# Side-chain choices in a nanobody against a UPF0102 protein

The site on the bacterial UPF0102 protein SAMN02745221_01812 mixes aromatic and aliphatic side chains with many charged ones, across helices, strands and loops. A binder must cover nonpolar surface while finding partners for the polar groups it takes away from water.

Target sequence: MKRELGRWGEKIASDYLMQKGYKILARNYYTRYGEIDIICQRDGILVLVEVKTRQNLHYGEPEEAVTTRKISHIRKAAAVYLNQTDVFYKEIRFDVISILLEEKRYEIKHIENAFY

Starting nanobody (VHH): EVQLLESGGGLVQPGGSLRLSCAASGFNFSSYNMSWVRQAPGKGPEWVSGIASGSDEHYYARSVKGRFTISRDNSKNTLYLQMNSLRAEDTAVYYCARFTQDNSSNDYDVGDFYRGQGTLVTVSS

Computed backbone of the complex, before any changes:
């Protein structure tokens, strides 16, 4: 996530997650394999979140699938984080948050277990 | 009642500057992320810039980065957009926007942009 609209979307997603009771552990966690947009935790579940932000006034396409290459990179970045953290967790989960900015409103769609 | 009143628009030559203001009332301004959105004639809205409630995170659309500066003064409940090096492509109605989140949803939320009537910026020779 390198465009500033995307980083604005990550701020919105972070606030959304906190309102839903998640503890934000990291934002924009950079590794040589790529960036994890948000790392958070709730109820012992460690959640790595990919955030997608779009501006679209017409029927937007459904959440685009995360590519196999992207999944591989996110998994490697997750391993880096897990090697460096002392945080207790029972499970790990990969989510997608999609933010659609419309003319007078926005939508946040949180897709739990979006990939494995 | 939430109110946002944009001002400072006008006619300016290419390369010129304008400073937009947005007076906010009816809510705790300092607690909300704020943004500028613009709409050119015949086009959909375009996000221009955002600023976090803490004033330490600023974000810009690629088309305006390096030329526009967003800022806020929480003691005056006012959001600003300093626009430099204006181009014809910047011609639009500019809106100050606040995101509101409705917590009635299940796995996703729907929010509204609260915005004012906008202020027209025209960049023309």
């Amino acid at each position: 996530m390198k465009r500033e609209l995307g980083r604005w979307g990550e701020k919105i997603a972070s606030d959304y997650l906190m309102q839903k009771g998640y503890k934000i552990l990291a934002r924009n966690y950079y590794t040589r394999y790529g960036e994890i947009d948000i790392i958070c935790q709730r109820d012992g579940i460690l959640v790595l979140v990919e955030v997608k932000t779009r501006q679209n006034l017409h029927y937007g396409e459904p959440e685009e699938a995360v590519t196999t290459r992207k999944i591989s990179h996110i998994r490697k970045a997750a391993a880096v984080y897990l090697n460096q953290t002392d945080v207790f967790y029972k499970e790990i989960r990969f989510d997608v948050i999609s933010i659609l900015l419309e003319e007078k409103r926005y939508e946040i769609k949180h897709i739990e277990n979006a990939f494995y | 009642e939430v109110q946002l009143l944009e001002s400072g628009g006008g006619l300016v030559q290419p390369g010129g500057s304008l400073r937009l203001s947005c007076a906010a009332s009816g809510f705790n301004f300092s607690s909300y992320n704020m943004s500028w959105v613009r709409q050119a004639p015949g086009k959909g809205p375009e996000w221009v810039s955002g600023i976090a409630s803490g004033s330490d995170e600023h974000y810009y659309a690629r088309s305006v980065k390096g030329r526009f500066t967003i800022s806020r003064d929480n003691s005056k409940n006012t959001l600003y957009l300093q626009m430099n090096s204006l181009r014809a492509e910047d011609t639009a109605v500019y809106y100050c926007a606040r995101f509101t989140q409705d917590n009635s949803s299940n796995d996703y939320d729907v929010g509204d942009f609260y915005r004012g009537q906008g202020t027209l910026v025209t960049v023309s020779s």

All structures and binding effects here are computed predictions, with no experimental measurement behind them. Numbering runs sequentially along each chain, without an antibody scheme. Each trial mutates the binder and is compared with the parent, the best design so far.

## Trial 1: D to S at position 102

The binder's D102, in CDR3, has no lasting contact with the target. Serine is predicted to improve binding and is carried forward. S102 finds no steady partner either, so the contacts do not explain the gain.

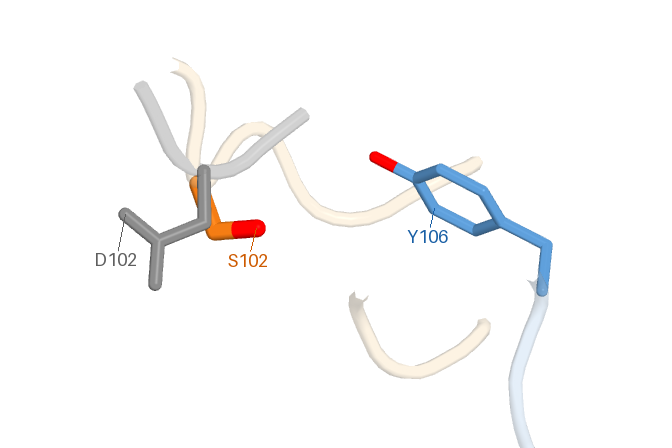
D to S at position 102 near target Y106, with the old side chain gray, the new one orange and the target blue. The close-ups each come from a single predicted structure, whose polar contacts are dashed; the description keeps to bonds found in a majority of the models.

## Trial 2: F to I at position 99 and T to G at position 100

In CDR3, F99 rests against target I12, L101 and Y106, while T100 makes a backbone hydrogen bond to that tyrosine. The double mutant ranks higher and becomes the parent.

I99 still meets target I12 and Y106, G100 has no steady contact, and binder F113 loses its backbone hydrogen bond with target K104. Smaller residues may let the loop settle more easily, but neither mutation can be credited alone.

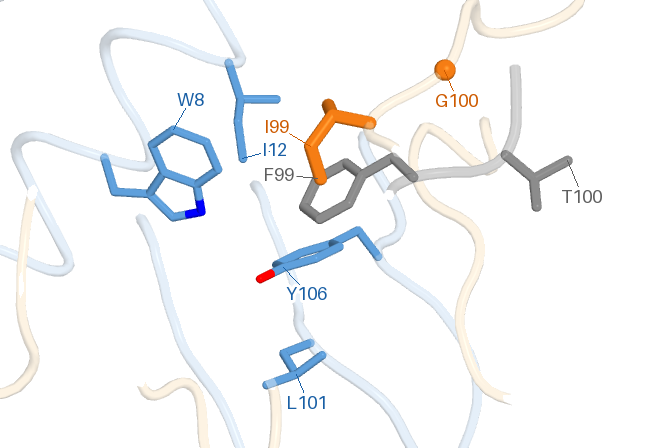
F to I at position 99 and T to G at position 100, with target W8, I12, L101 and Y106.

## Trial 3: F to L at position 113

F113, late in CDR3, lies against target L101, K104, R105 and Y106. Leucine ranks about the same, so the parent stays. L113 regains the backbone hydrogen bond with target K104 but packs only against that residue. The gain and the loss may cancel.

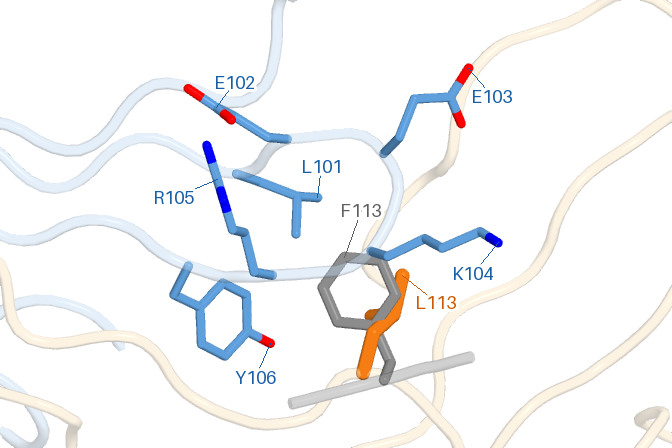
F to L at position 113, beside target L101 through Y106.

## Trial 4: G to P at position 111

G111 in CDR3 only brushes target R105 and Y106. With proline the modelled interaction gets weaker, and glycine is kept.

P111 packs against target Y106 and I108, but binder P45 loses a backbone hydrogen bond to target N56, and binder F113 leaves target L101. Proline's ring restricts the backbone, which may disturb the fit elsewhere.

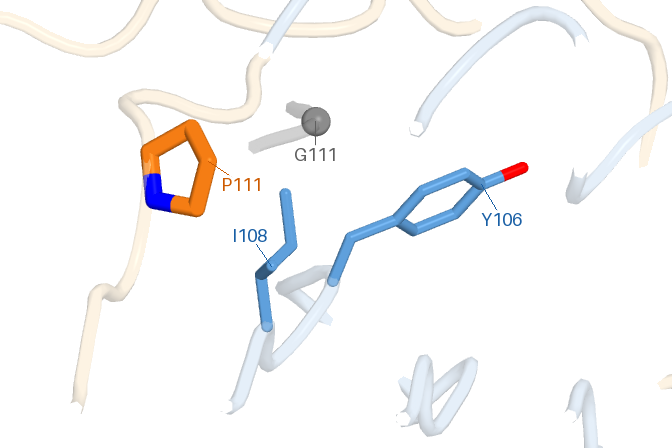
G to P at position 111 with target Y106 and I108, the old binder overlaid on the new pose.

## Trial 5: F to D at position 113

This mutation puts a carboxylate in place of the ring that contacts target L101, K104, R105 and Y106. The variant is a poorer predicted binder and is set aside.

Of those partners, D113 retains only R105. New contacts form elsewhere, from binder W47, S102 and D109 to target L101, Q19 and Y16 respectively, but apparently do not repay the lost nonpolar packing.

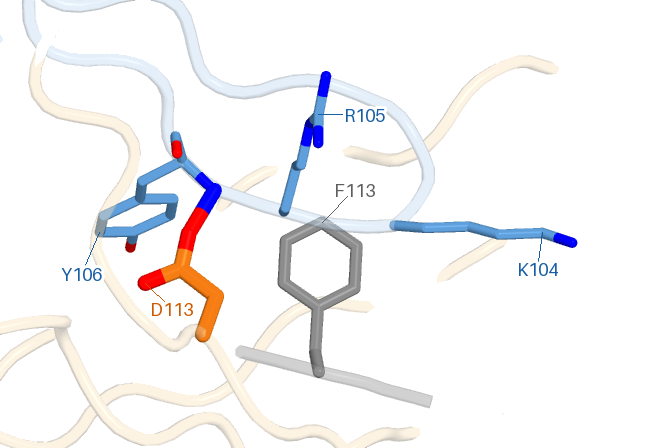
F to D at position 113 with target K104, R105 and Y106, the old binder overlaid on the new pose.

## Trial 6: I to V at position 99

I99 sits against target I12 and Y106. Shortening it by one carbon leaves predicted binding essentially unchanged, and isoleucine stays.

V99 keeps both partners and adds target W8. Binder E57 also gains a salt bridge with target K11, and binder V110 meets target R105, with no net benefit. Either β-branched side chain seems to suit this patch.

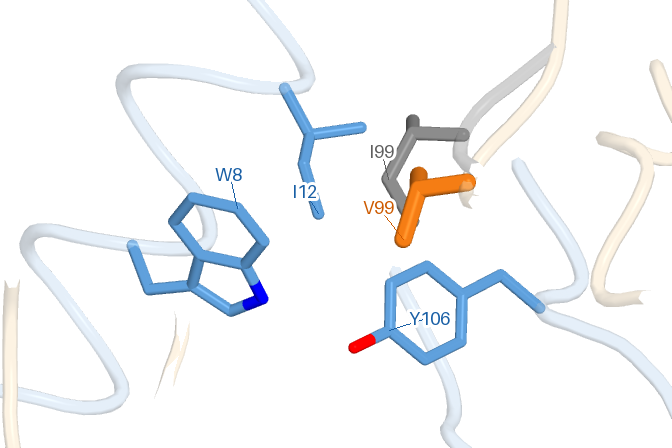
I to V at position 99, with target W8, I12 and Y106.

## Trial 7: A to H at position 52

A52 in CDR2 grazes target W8 and K11. Histidine ranks far lower and is not kept.

H52 lies against target K11 and hydrogen bonds to target D15, while binder Y59 loses its packing against target E4. The larger ring may push CDR2 out of place, at a cost the new hydrogen bond cannot cover.

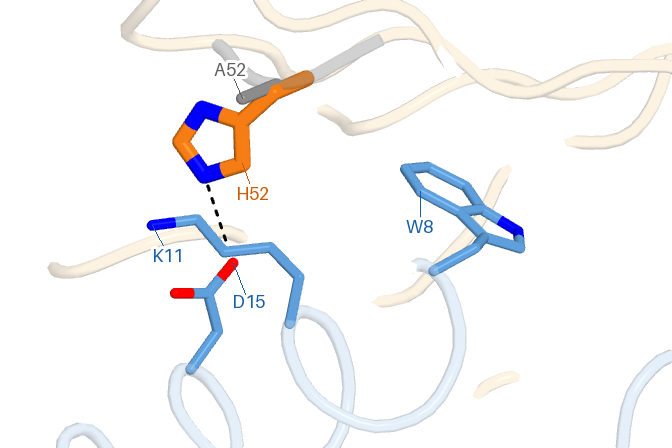
A to H at position 52, with target W8, K11 and D15.

## Trial 8: I to H at position 51

The neighboring I51 makes only glancing contact with target W8. Histidine ranks about level with the parent, which is retained. H51 is similarly peripheral, although binder P45 loses its backbone hydrogen bond to target N56. This side chain probably contributes little to the interface.

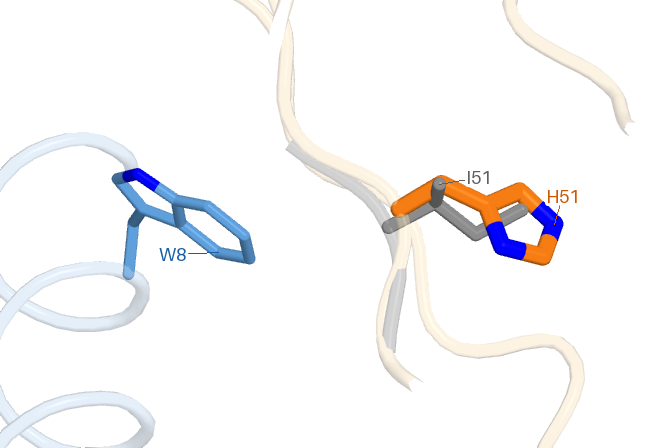
I to H at position 51, near target W8.

## Trial 9: S to D at position 35 and S to V at position 104

S35 in CDR1 hydrogen bonds to target Y106, and S104 in CDR3 lightly touches target K20. Together the mutations are predicted to impair binding severely, and both are dropped.

The variant has no reliably modelled pose from which to read contacts. Burying a charge beside the target's aromatic residues is a plausible cost, but the valine could also be responsible.

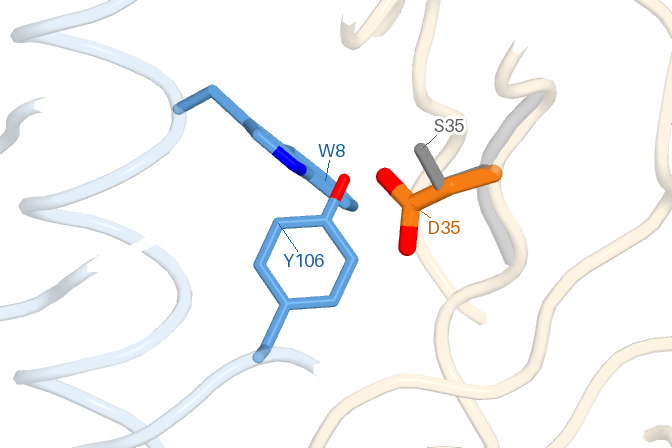
S to D at position 35 with target W8 and Y106, the variant overlaid on the parent's pose.

## Trial 10: D to E at position 107 and Y to M at position 108

In CDR3, D107 skims target I108 and K109, and Y108 shares a backbone hydrogen bond with target I108. The pair ranks lower, leaving the parent in place.

Binder E107 pairs its backbone with target H110, but M108 only grazes target I108 and K109. Binder G100 and S102 gain backbone hydrogen bonds, while binder Y59 loses packing against target E4. The loop may have shifted unfavorably, through either mutation or both.

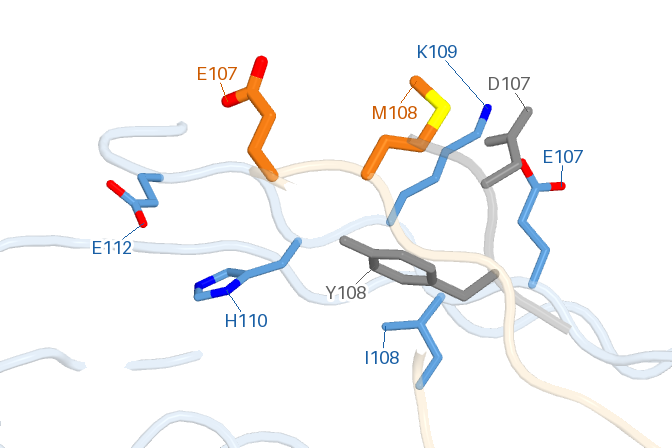
D to E at position 107 and Y to M at position 108 with target E107 through H110 and E112, the old binder overlaid on the new pose.

## Trial 11: Y to V at position 59

Y59 in CDR2 lies across the target's helical residues E4, R7 and W8. Valine makes a far poorer predicted binder, so tyrosine stays. The variant cannot be placed on the target with confidence. A short side chain probably cannot span the surface that the ring covers.

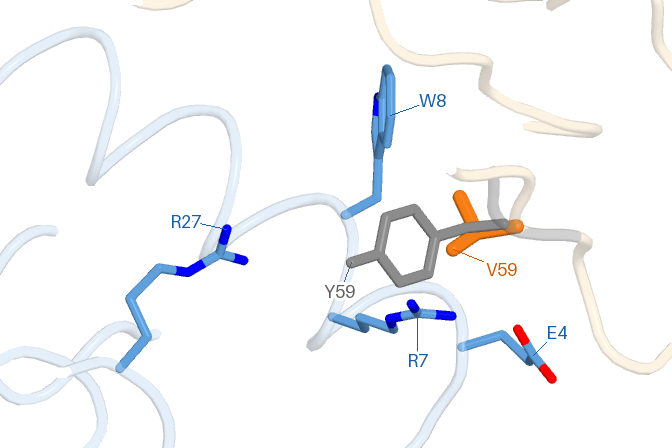
Y to V at position 59, with target E4, R7, W8 and R27.

## Trial 12: Y to R at position 59

Here a long, positively charged side chain replaces the tyrosine over target E4, R7 and W8. The modelled interaction gets much weaker, and the parent is unchanged. Again no dependable pose emerges. Length alone seems insufficient, and the nearby target R7 may repel the added charge.

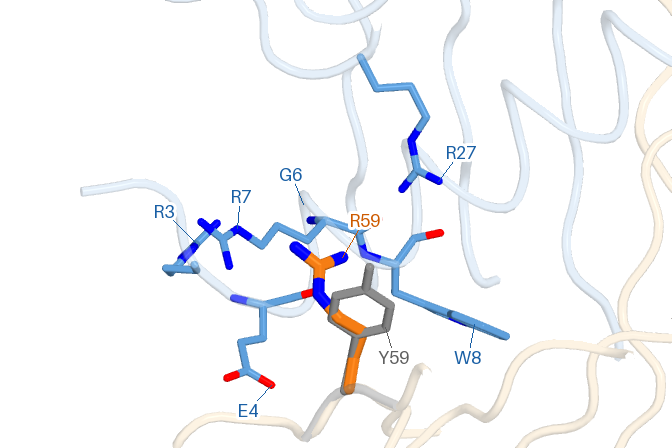
Y to R at position 59 with target R3, E4, R7, W8 and R27, the variant overlaid on the parent's pose.

## Trial 13: Y to L at position 59

Leucine, nonpolar and larger than valine, now replaces the ring that meets target E4, R7 and W8. It ranks far lower and is discarded. Its pose is also uncertain. Taken together, these replacements suggest a need for tyrosine's flat ring, and possibly its hydroxyl.

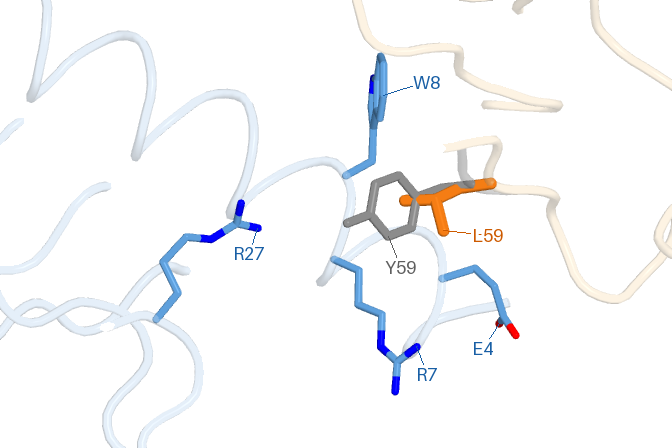
Y to L at position 59, with target E4, R7, W8 and R27.

## Trial 14: F to I at position 113

The parent's F113 contacts target L101, K104, R105 and Y106. Isoleucine is predicted to improve binding greatly, and this variant becomes the parent.

I113 pairs its backbone with target K104, as leucine does, but keeps packing against target R105 and Y106 as well as K104. Binder G100 gains a backbone hydrogen bond to target Y106, and binder S102 bonds to target Q19 through backbone and side chain. Binder P45 loses its bond to target N56. Since leucine and isoleucine are isomers, shape is the likely difference: β-branching may favor an extended backbone that permits pairing and packing together.

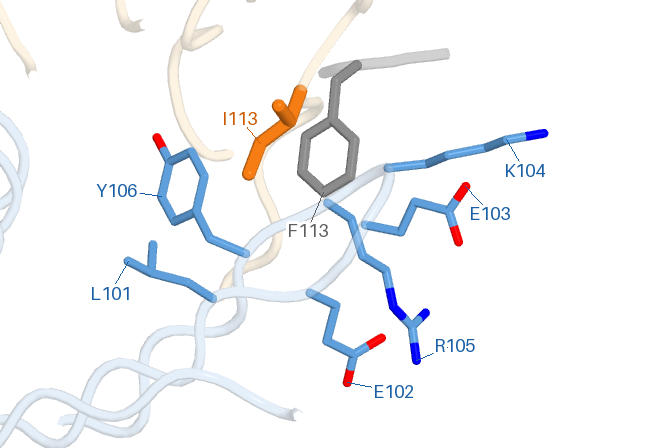
F to I at position 113, beside target L101 through Y106.

## Trial 15: Y to A at position 59 and D to Y at position 109

Y59 covers target E4, R7 and W8. D109 in CDR3 packs against and hydrogen bonds to target Y16, forms a salt bridge with target K20, and pairs its backbone with target I108. The double mutant is a much poorer predicted binder and is not carried forward.

A59 hardly reaches target E4 and W8. Binder Y60 loses its backbone bond to the former, and binder I99 its packing against the latter. Y109 keeps the backbone pairing and packs against target Y16 and K20, but trades the salt bridge for a hydrogen bond. The earlier trials suggest that losing Y59 could suffice, so the effect of Y109 is unresolved.

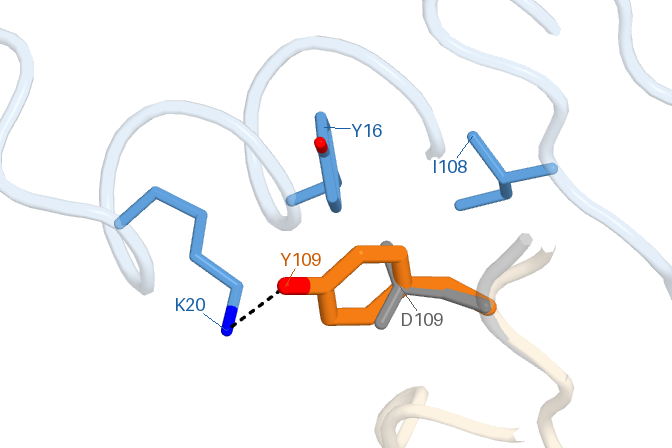
D to Y at position 109, with target Y16, K20 and I108.

## Trial 16: S to D at position 102

In the current parent, S102 hydrogen bonds to target Q19 and Y106 and packs against that tyrosine. Restoring aspartate makes the modelled interaction far weaker, so serine remains.

D102 holds no steady contact, and binder Y108 loses its packing against target E107. A carboxylate is costlier to strip of water than a hydroxyl, which may keep this part of the loop away from the target.

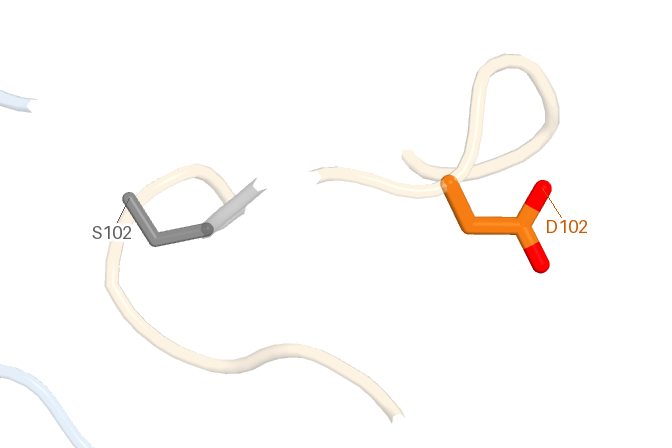
S to D at position 102, the old binder overlaid on the new pose, with no target residue near enough to draw.

## What this target wants from a binder

The best design comes from trial 14 and ranks far higher than the start. It carries F to I at position 99, T to G at position 100, D to S at position 102 and F to I at position 113.

Final sequence: EVQLLESGGGLVQPGGSLRLSCAASGFNFSSYNMSWVRQAPGKGPEWVSGIASGSDEHYYARSVKGRFTISRDNSKNTLYLQMNSLRAEDTAVYYCARIGQSNSSNDYDVGDIYRGQGTLVTVSS

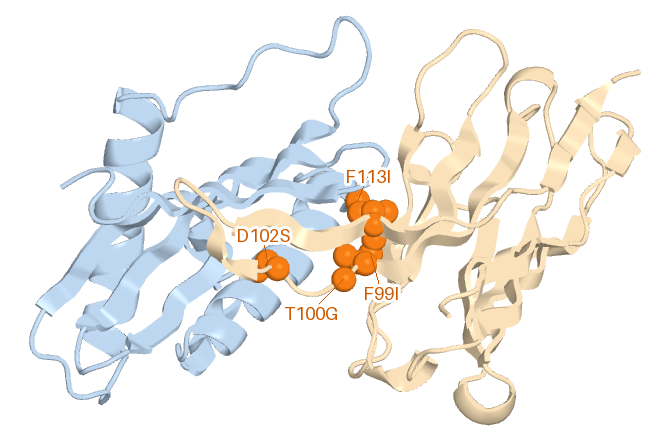
The final complex, with the target pale blue, the binder pale orange and side chains that differ from the start as orange spheres.

On the target helix bearing E4, R7 and W8, the predictions favor tyrosine at binder position 59 over aliphatic residues or arginine. Framework residues W47, Y60 and K65 add contacts there, and small alanine is preferred to histidine at position 52.

Around target Y106, they favor a CDR3 with a β-branched nonpolar residue at 99, serine at 102 and isoleucine at 113. Binder D109, G111 and I113 pair their backbones with target I108, Y106 and K104, and D109 also bridges to target K20, although its charge is never tested alone.

The predictions argue against aspartate at 102 or 113, proline at 111, and the paired mutations at 35 and 104 or at 107 and 108. An added local contact does not by itself make a better predicted binder, because the rest of the interface may shift to accommodate it.